# Fitting a minibinder to a peptidase A2 domain

A protein surface that mixes greasy side chains with charged ones poses an awkward chemical problem. Covering the nonpolar groups is favorable, but every polar group stripped of its water needs a new partner. The site considered here, a stretch of mostly strands and loops on a peptidase A2 domain-containing protein from candidate phyla bacteria, is such a mixture.

Target sequence: MNFPYFKIPALDPNRKWISRPVIPIRIYGPIDNIAIDALIDSGADISLFNLEIGKRLGLDFSDSQIENFLGIGGDGIAAYIYEIEVKILGMPNSIKIKAGFADSPNVIAILGQEDFFDAYRIKFEKYRNIIEINPVSRR

Starting binder, 68 residues: MILFKLKELKGYTVYLVVDEDYPGIARLVYAKKGEGIFDKYIDVPYDKSKSYKEQEKEFIEALEKALQ

In silico complex, binder last:
């Protein structure tokens, strides 16, 4: 399935646009499910979501394991680890991913290497404004 | 550069754009729901030491004035 790159006006005065591989997903929790836009980030070890998303889904953080991750500035990010179900909107299947939920001002929604990149073949054709995503058939 | 979907407001989809090379400013980009081109924007003060939730009220107020 093909998705367009997300284009927005760049703050850099030497660039008119920035383009990012952002796709629409639905995340499922015990009490709710929500549609969000998530960045496909091959440089992230795991998927990360804002803690408010986890609370909306009904995740219970009282006994959750906390792991520390290195953020983009070298600063650590403490995150609660949960397995959640994710569906790419417009595709028939969902997958289970192990994701971090962090109370960080800079974390909203990213899809990282573990689980997500194992489940999908992803082709980035920025010059054509196309991200092609297909499930891997061996699963 | 950091990109966040902020919310839908008055039939508009709104994203927050932050660039570490341009500190102190965030760009609120918006388009009507179902439109694929985000070419409209306003710039607002941005404090990276605060969460987006802590600053969201001010962003929404600025955007509502721009949409009048």

All structures and binding outcomes here are computed, and none has been measured at the bench. Each mutant is compared with the parent sequence, meaning the best design up to that point. At the outset, the binder has no reliably predicted position on the target.

## The binder's strands and connecting loops

Introducing p.Tyr41Arg is predicted to lower binding to the target. The change replaces an aromatic ring on binder strand 4 with a flexible, positively charged side chain. Neither version docks convincingly, so no particular contact can be blamed.

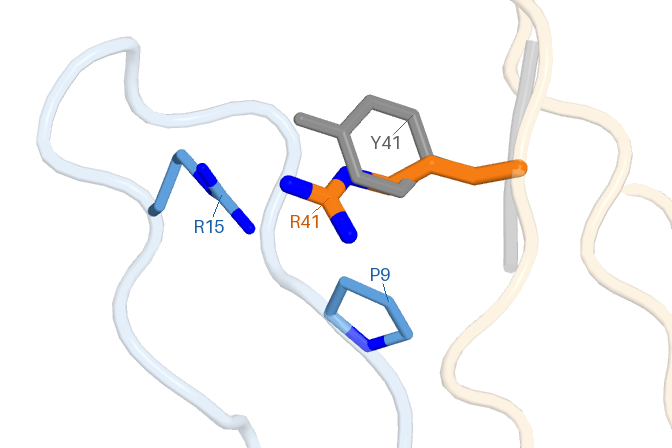
The p.Tyr41Arg change near target Pro9 and Arg15, with the old side chain in gray, the new one in orange and target residues in blue. In every panel, a dashed line is a polar contact in that particular model; some don't hold up in repeat predictions, and the text doesn't count them.

For p.Tyr15Phe + p.Asp39Phe + p.Tyr41Met, predicted binding is lower. Binder strands 2 and 4 each lose a hydroxyl, and a loop trades a negative charge for a ring. The surface becomes greasier, yet the complex remains undefined.

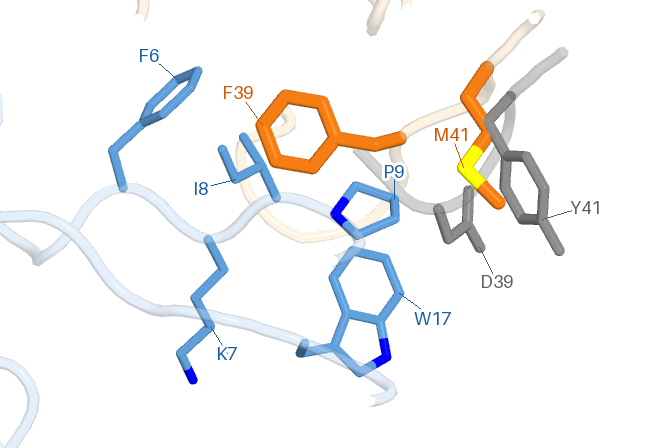
The p.Asp39Phe and p.Tyr41Met changes with target Phe6, Lys7, Ile8, Pro9 and Trp17.

In the p.Phe38Ile mutant, the modelled association is about as strong as in the parent sequence. A branched side chain replaces a flat ring in a binder loop. With both placements uncertain, the tie says little about which shape suits the target.

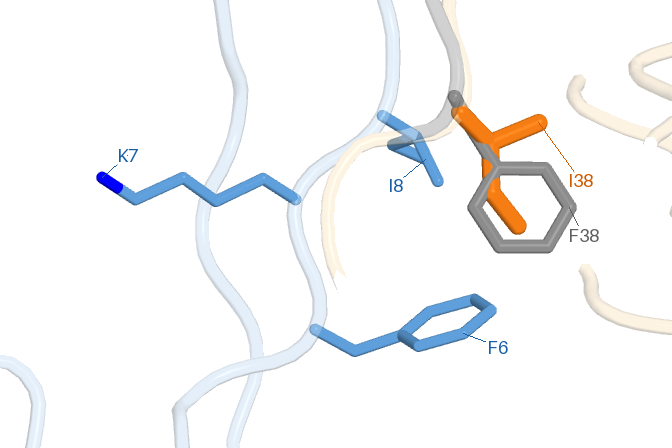
The p.Phe38Ile change beside target Phe6, Lys7 and Ile8.

Introducing p.Tyr15Glu + p.Val18Phe + p.Phe38Trp is expected to weaken binding. Binder strand 2 gains both charge and bulk, and the loop ring at position 38 grows. There is still no dependable interface from which to read a cause.

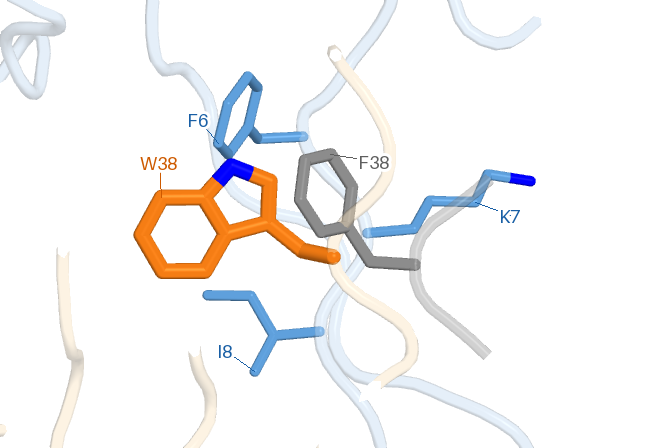
The p.Phe38Trp change beside target Phe6, Lys7 and Ile8.

For p.Phe4Ile + p.Val29Phe + p.Asp39Leu, computed binding is lower. Binder strand 1 loses a ring, strand 3 gains one, and loop position 39 turns nonpolar. The docking stays ambiguous, and the starting design remains the parent sequence.

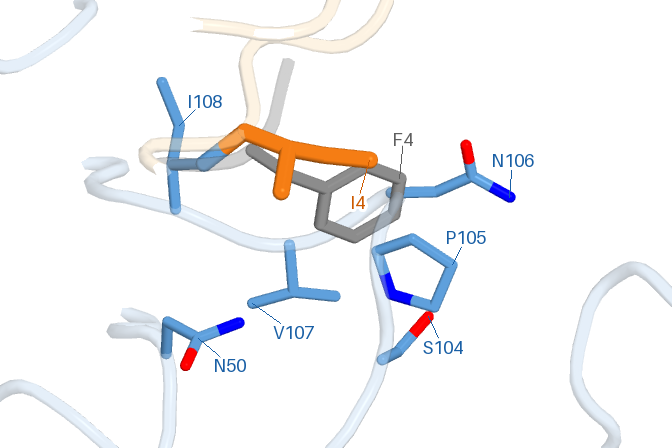
The p.Phe4Ile change, with the old binder laid onto the new pose, near target Pro105, Asn106 and Val107.

## Around the target's Pro9 and Leu11

In the p.Tyr22Phe + p.Val29Ala + p.Ile37Glu mutant, the predicted association is stronger than in the parent sequence, and all three changes are carried forward. A definite complex now emerges. The binder's loop residue Phe22 lies against target Leu11, Asp12 and Pro13, while Ala29 on strand 3 meets target Pro9. Binder Glu37, in another loop, rests against target Lys7 and Trp17.

A ring without its hydroxyl plausibly suits leucine and proline, a small alanine may allow a close approach, and glutamate complements lysine in charge, although no salt bridge is modelled. Because the changes arrive together, none can claim the gain alone.

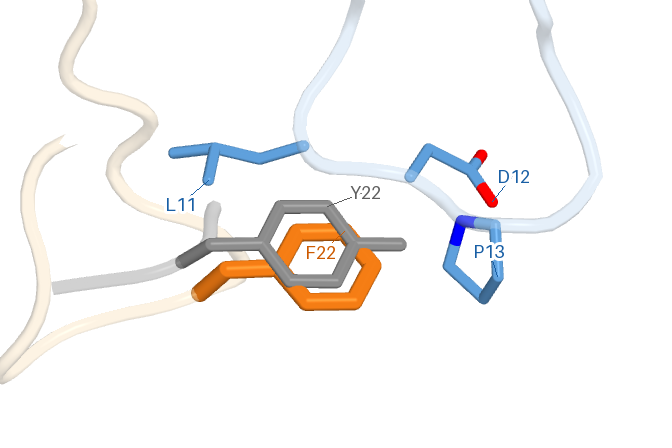
The p.Tyr22Phe change with target Leu11, Asp12 and Pro13.

Introducing p.Asp19Met is predicted to lower binding sharply. The binder's loop aspartate touches target Leu11, and with methionine the complex is no longer well defined. A greasy residue might seem the better neighbor for leucine, so the contact does not explain the loss. Aspartate often stabilizes turns and may be shaping this loop.

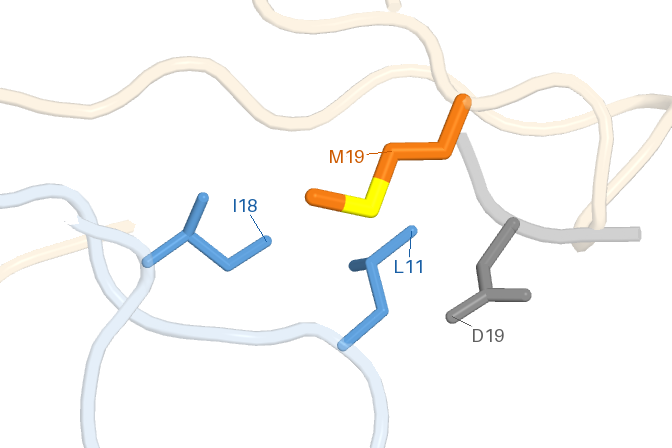
The p.Asp19Met change near target Leu11 and Ile18.

For p.Arg27Val, modelled binding is lower. Arg27, on binder strand 3, lies across target Pro9 and Leu11 and hydrogen bonds to the backbone of target Ala10. Arginine can do both because its hydrocarbon stem ends in a polar group. Valine has neither the reach nor a side-chain donor, which may be why the mutant finds no secure position.

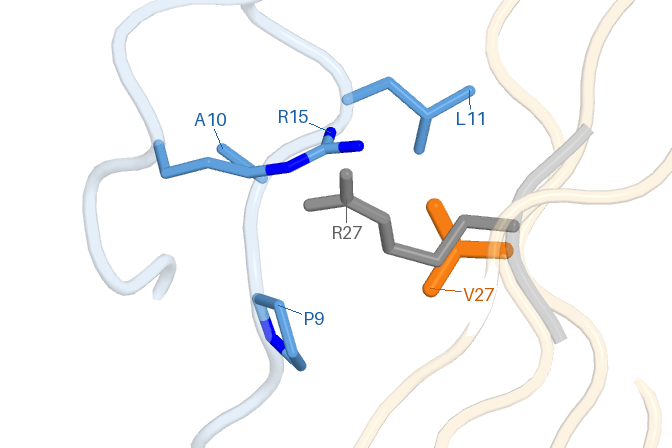
The p.Arg27Val change with target Pro9, Ala10, Leu11 and Arg15.

In the p.Phe22Met + p.Glu37Ile + p.Tyr41Arg mutant, the predicted association is far weaker than in the parent sequence. The changes remove the ring over target Leu11, Asp12 and Pro13, the acid beside target Lys7 and Trp17, and the tyrosine on target Pro9. The docking becomes unreliable. Aromatic rings pack well against proline, so losing them may contribute, but the effects cannot be separated.

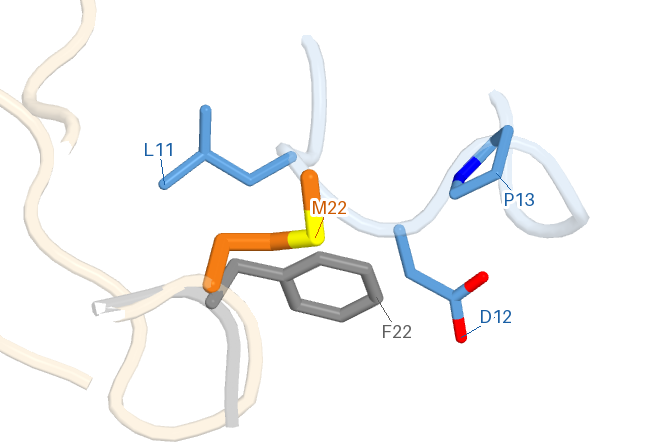
The p.Phe22Met change, with the mutant laid onto the earlier design's pose, near target Leu11, Asp12 and Pro13.

## The target's N-terminal strand and its surroundings

Introducing p.Gly36Thr is predicted to raise binding substantially, and this mutant becomes the parent sequence. The binder's loop glycine already makes a backbone-to-backbone hydrogen bond with target Lys7. Threonine keeps it and adds packing against target Pro4 and Phe6, although binder Phe4 loses touch with target Val107.

The likely benefit is that a side chain now covers nonpolar surface that glycine leaves bare. Threonine is also less flexible and favors an extended backbone, which could steady the pairing with the target's strand.

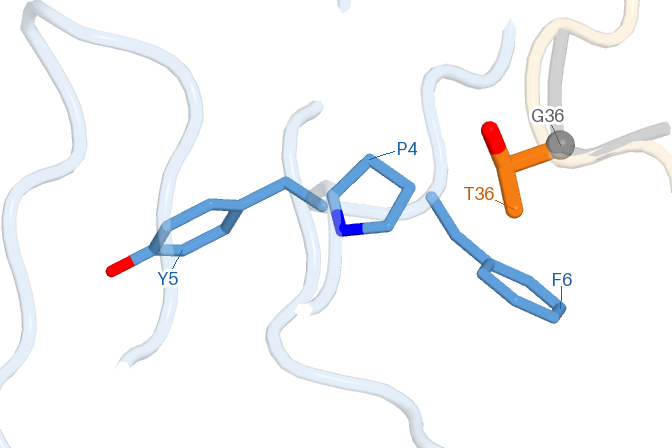
The p.Gly36Thr change with target Pro4, Tyr5 and Phe6.

For p.Lys5Phe + p.Arg27Gln + p.Ala29Val, computed binding is much lower, and no clear binding mode survives. In the parent sequence, Lys5 on binder strand 1 forms a salt bridge with target Asp37, which phenylalanine cannot do. Glutamine has less reach than the arginine that bonds to target Ala10, and valine may crowd target Pro9 where alanine fits. Any of these could be responsible.

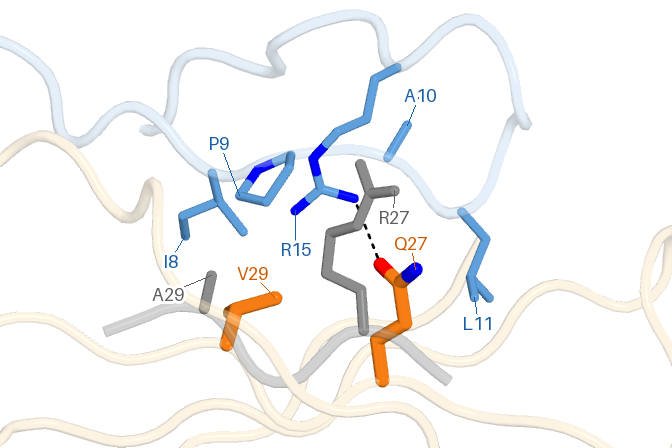
The p.Arg27Gln and p.Ala29Val changes with target Ile8, Pro9, Ala10, Leu11 and Arg15.

In the p.Leu3Met + p.Asp19Glu + p.Ala29Arg mutant, the modelled association is far weaker than in the parent sequence. Leu3, on binder strand 1, normally sits against target Ile8 and Arg20, with binder Asp19 at target Leu11 and binder Ala29 at target Pro9. Each replacement is longer, so crowding is a reasonable guess, but the mutant's placement is too uncertain to confirm it.

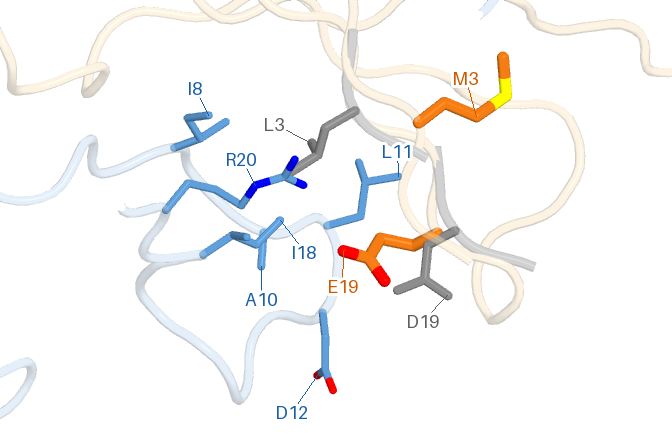
The p.Leu3Met and p.Asp19Glu changes, with the mutant laid onto the earlier design's pose, near target Ile8, Leu11, Ile18 and Arg20.

Introducing p.Phe38Ile into the present parent sequence is expected to lower binding. Binder Phe38 spans target Phe6, Lys7 and Ile8 and shares a backbone hydrogen bond with Lys7. Isoleucine keeps the bond but packs only against Ile8. Elsewhere, binder Tyr15 gains a hydrogen bond to target Asp37, while the Lys5 salt bridge and binder Phe4's contact with target Asn106 disappear.

The same change is neutral in the starting design, probably because the ring's breadth counts only once there is a settled interface for it to cover.

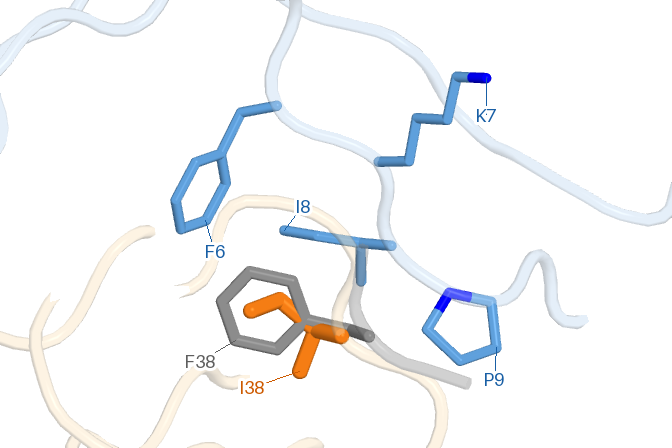
The p.Phe38Ile change with target Phe6, Lys7, Ile8 and Pro9.

For p.Asp39Leu, predicted binding is steady. The binder's loop aspartate only grazes target Trp17, whereas leucine packs against it, and binder Lys5 also reaches target Val107. These extra contacts bring no clear benefit, so the parent sequence keeps Asp39.

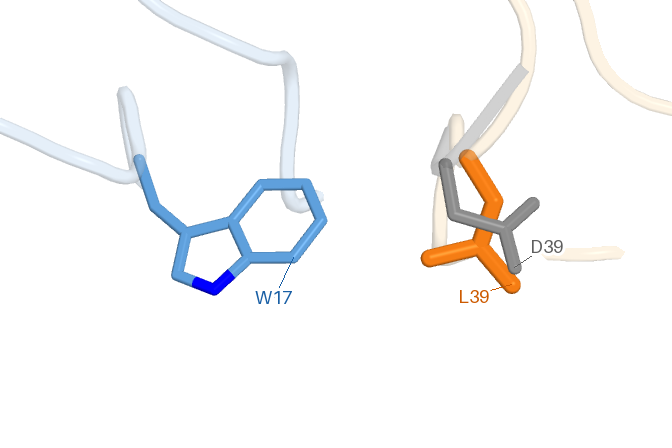
The p.Asp39Leu change beside target Trp17.

In the p.Phe38Gln mutant, the computed association is far weaker than in the parent sequence. Glutamine still touches target Phe6 and Ile8 and keeps the backbone bond to Lys7, though it stops packing against that lysine. Binder Tyr15 again bonds to target Asp37. Glutamine retains more of the contacts than isoleucine yet costs more, which suggests that a polar amide is poorly suited to this greasy patch.

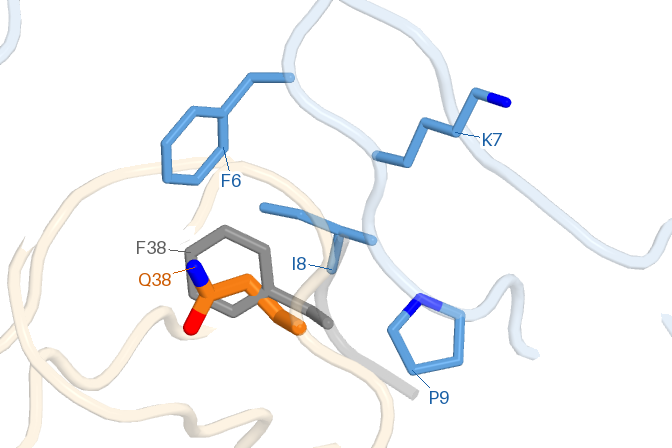
The p.Phe38Gln change with target Phe6, Lys7, Ile8 and Pro9.

Introducing p.Arg27Ile is predicted to weaken binding. Isoleucine preserves the binder's packing on target Pro9 and Leu11 but loses the hydrogen bond to the backbone of target Ala10. Taken with the valine result, this suggests that nonpolar contact alone is not enough and that arginine's polar tip matters.

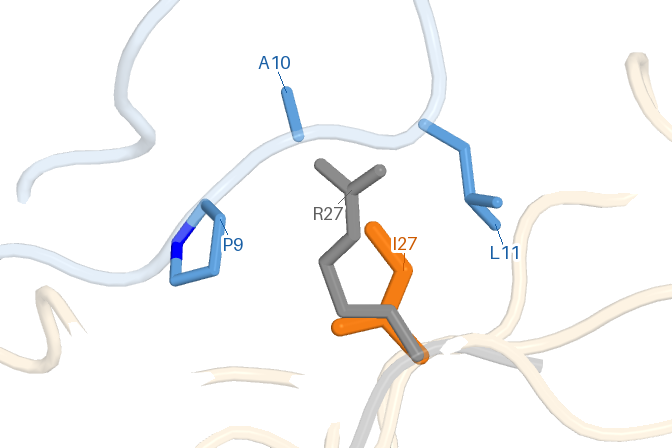
The p.Arg27Ile change with target Pro9, Ala10 and Leu11.

## The binder's first strand and the rim

For p.Phe4Gln, modelled binding is higher, and the change joins the parent sequence. Both side chains on binder strand 1 pack against target Asn106, but an amide may suit that polar neighbor better than a ring does. The surroundings shift too. Binder Lys5 trades its salt bridge with target Asp37 for a hydrogen bond to that residue's backbone and now touches target Val107, while binder Val17 meets target Ile18. The gain may lie partly in this resettling.

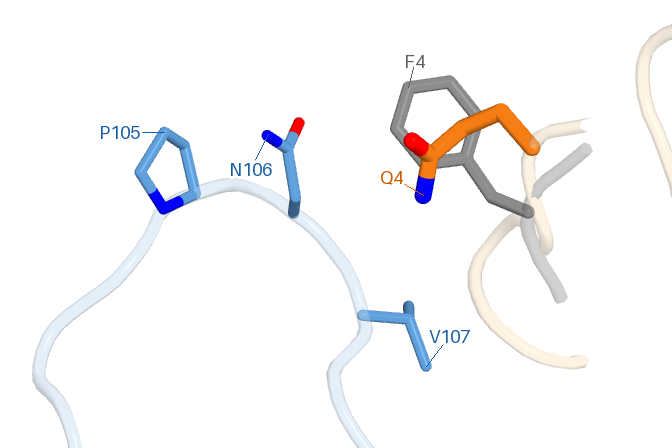
The p.Phe4Gln change with target Pro105, Asn106 and Val107.

In the p.Leu3Met mutant, the predicted association is far weaker than in the parent sequence. Methionine keeps leucine's contacts with target Ile8 and Arg20 and adds Ile18, but binder Lys5 loses its hydrogen bond to the backbone of target Asp37. The longer side chain may nudge strand 1 out of place, though the contacts hardly account for so large a drop.

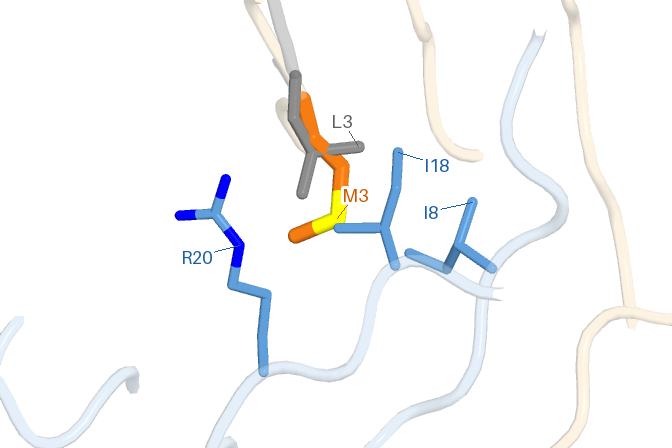
The p.Leu3Met change with target Ile8, Ile18 and Arg20.

Introducing p.Glu35Asp is expected to leave binding intact. Either acid in this binder loop only brushes target Phe6, so shortening the side chain while keeping its charge disturbs little. The parent sequence retains Glu35.

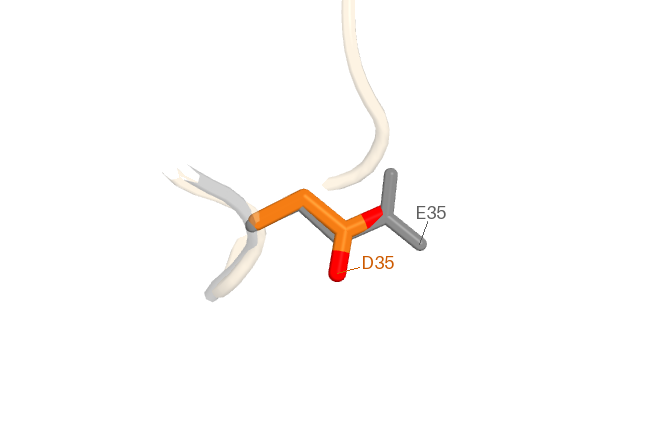
The p.Glu35Asp change, with no target residue close enough to be drawn.

## What the target asks of a binder

The best design carries p.Phe4Gln + p.Tyr22Phe + p.Val29Ala + p.Gly36Thr + p.Ile37Glu. It has a confidently modelled interface and is predicted to bind far better than the starting design.

Final binder: MILQKLKELKGYTVYLVVDEDFPGIARLAYAKKGETEFDKYIDVPYDKSKSYKEQEKEFIEALEKALQ

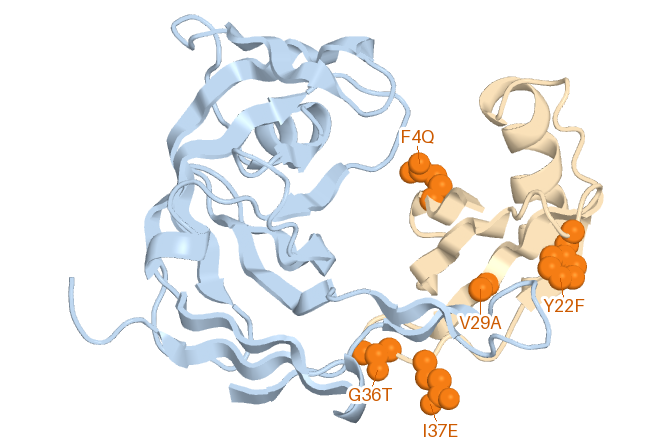
The whole final complex, with the target in pale blue, the binder in pale orange and side chains that differ from the start as orange spheres.

The predictions favor a binder that pairs its backbone with target Lys7 and covers the nonpolar surface on either side. Binder positions 36 and 38 do this, with threonine against target Pro4 and Phe6 and a phenylalanine ring across target Phe6 to Ile8. At target Pro9 to Leu11, they favor binder Arg27, which combines packing with a hydrogen bond to the target backbone, and binder Asp19 over a greasier methionine. On binder strand 1, they favor leucine at position 3, facing target Ile8 and Arg20, and polar glutamine at position 4, beside target Asn106.

Binder Phe22, the small Ala29 and the acidic Glu37 are supported as a group, and Lys5, Tyr15 and Tyr41 make modelled contacts but are never tested alone in a settled complex. Binder positions 35 and 39 tolerate the changes tried. The predictions argue against bare glycine at 36, giving up the ring at 38, purely nonpolar residues at 27 and methionine at 3 or 19. They also warn against adding hydrophobic contact for its own sake, since on this surface touching more of the target does not reliably improve predicted binding.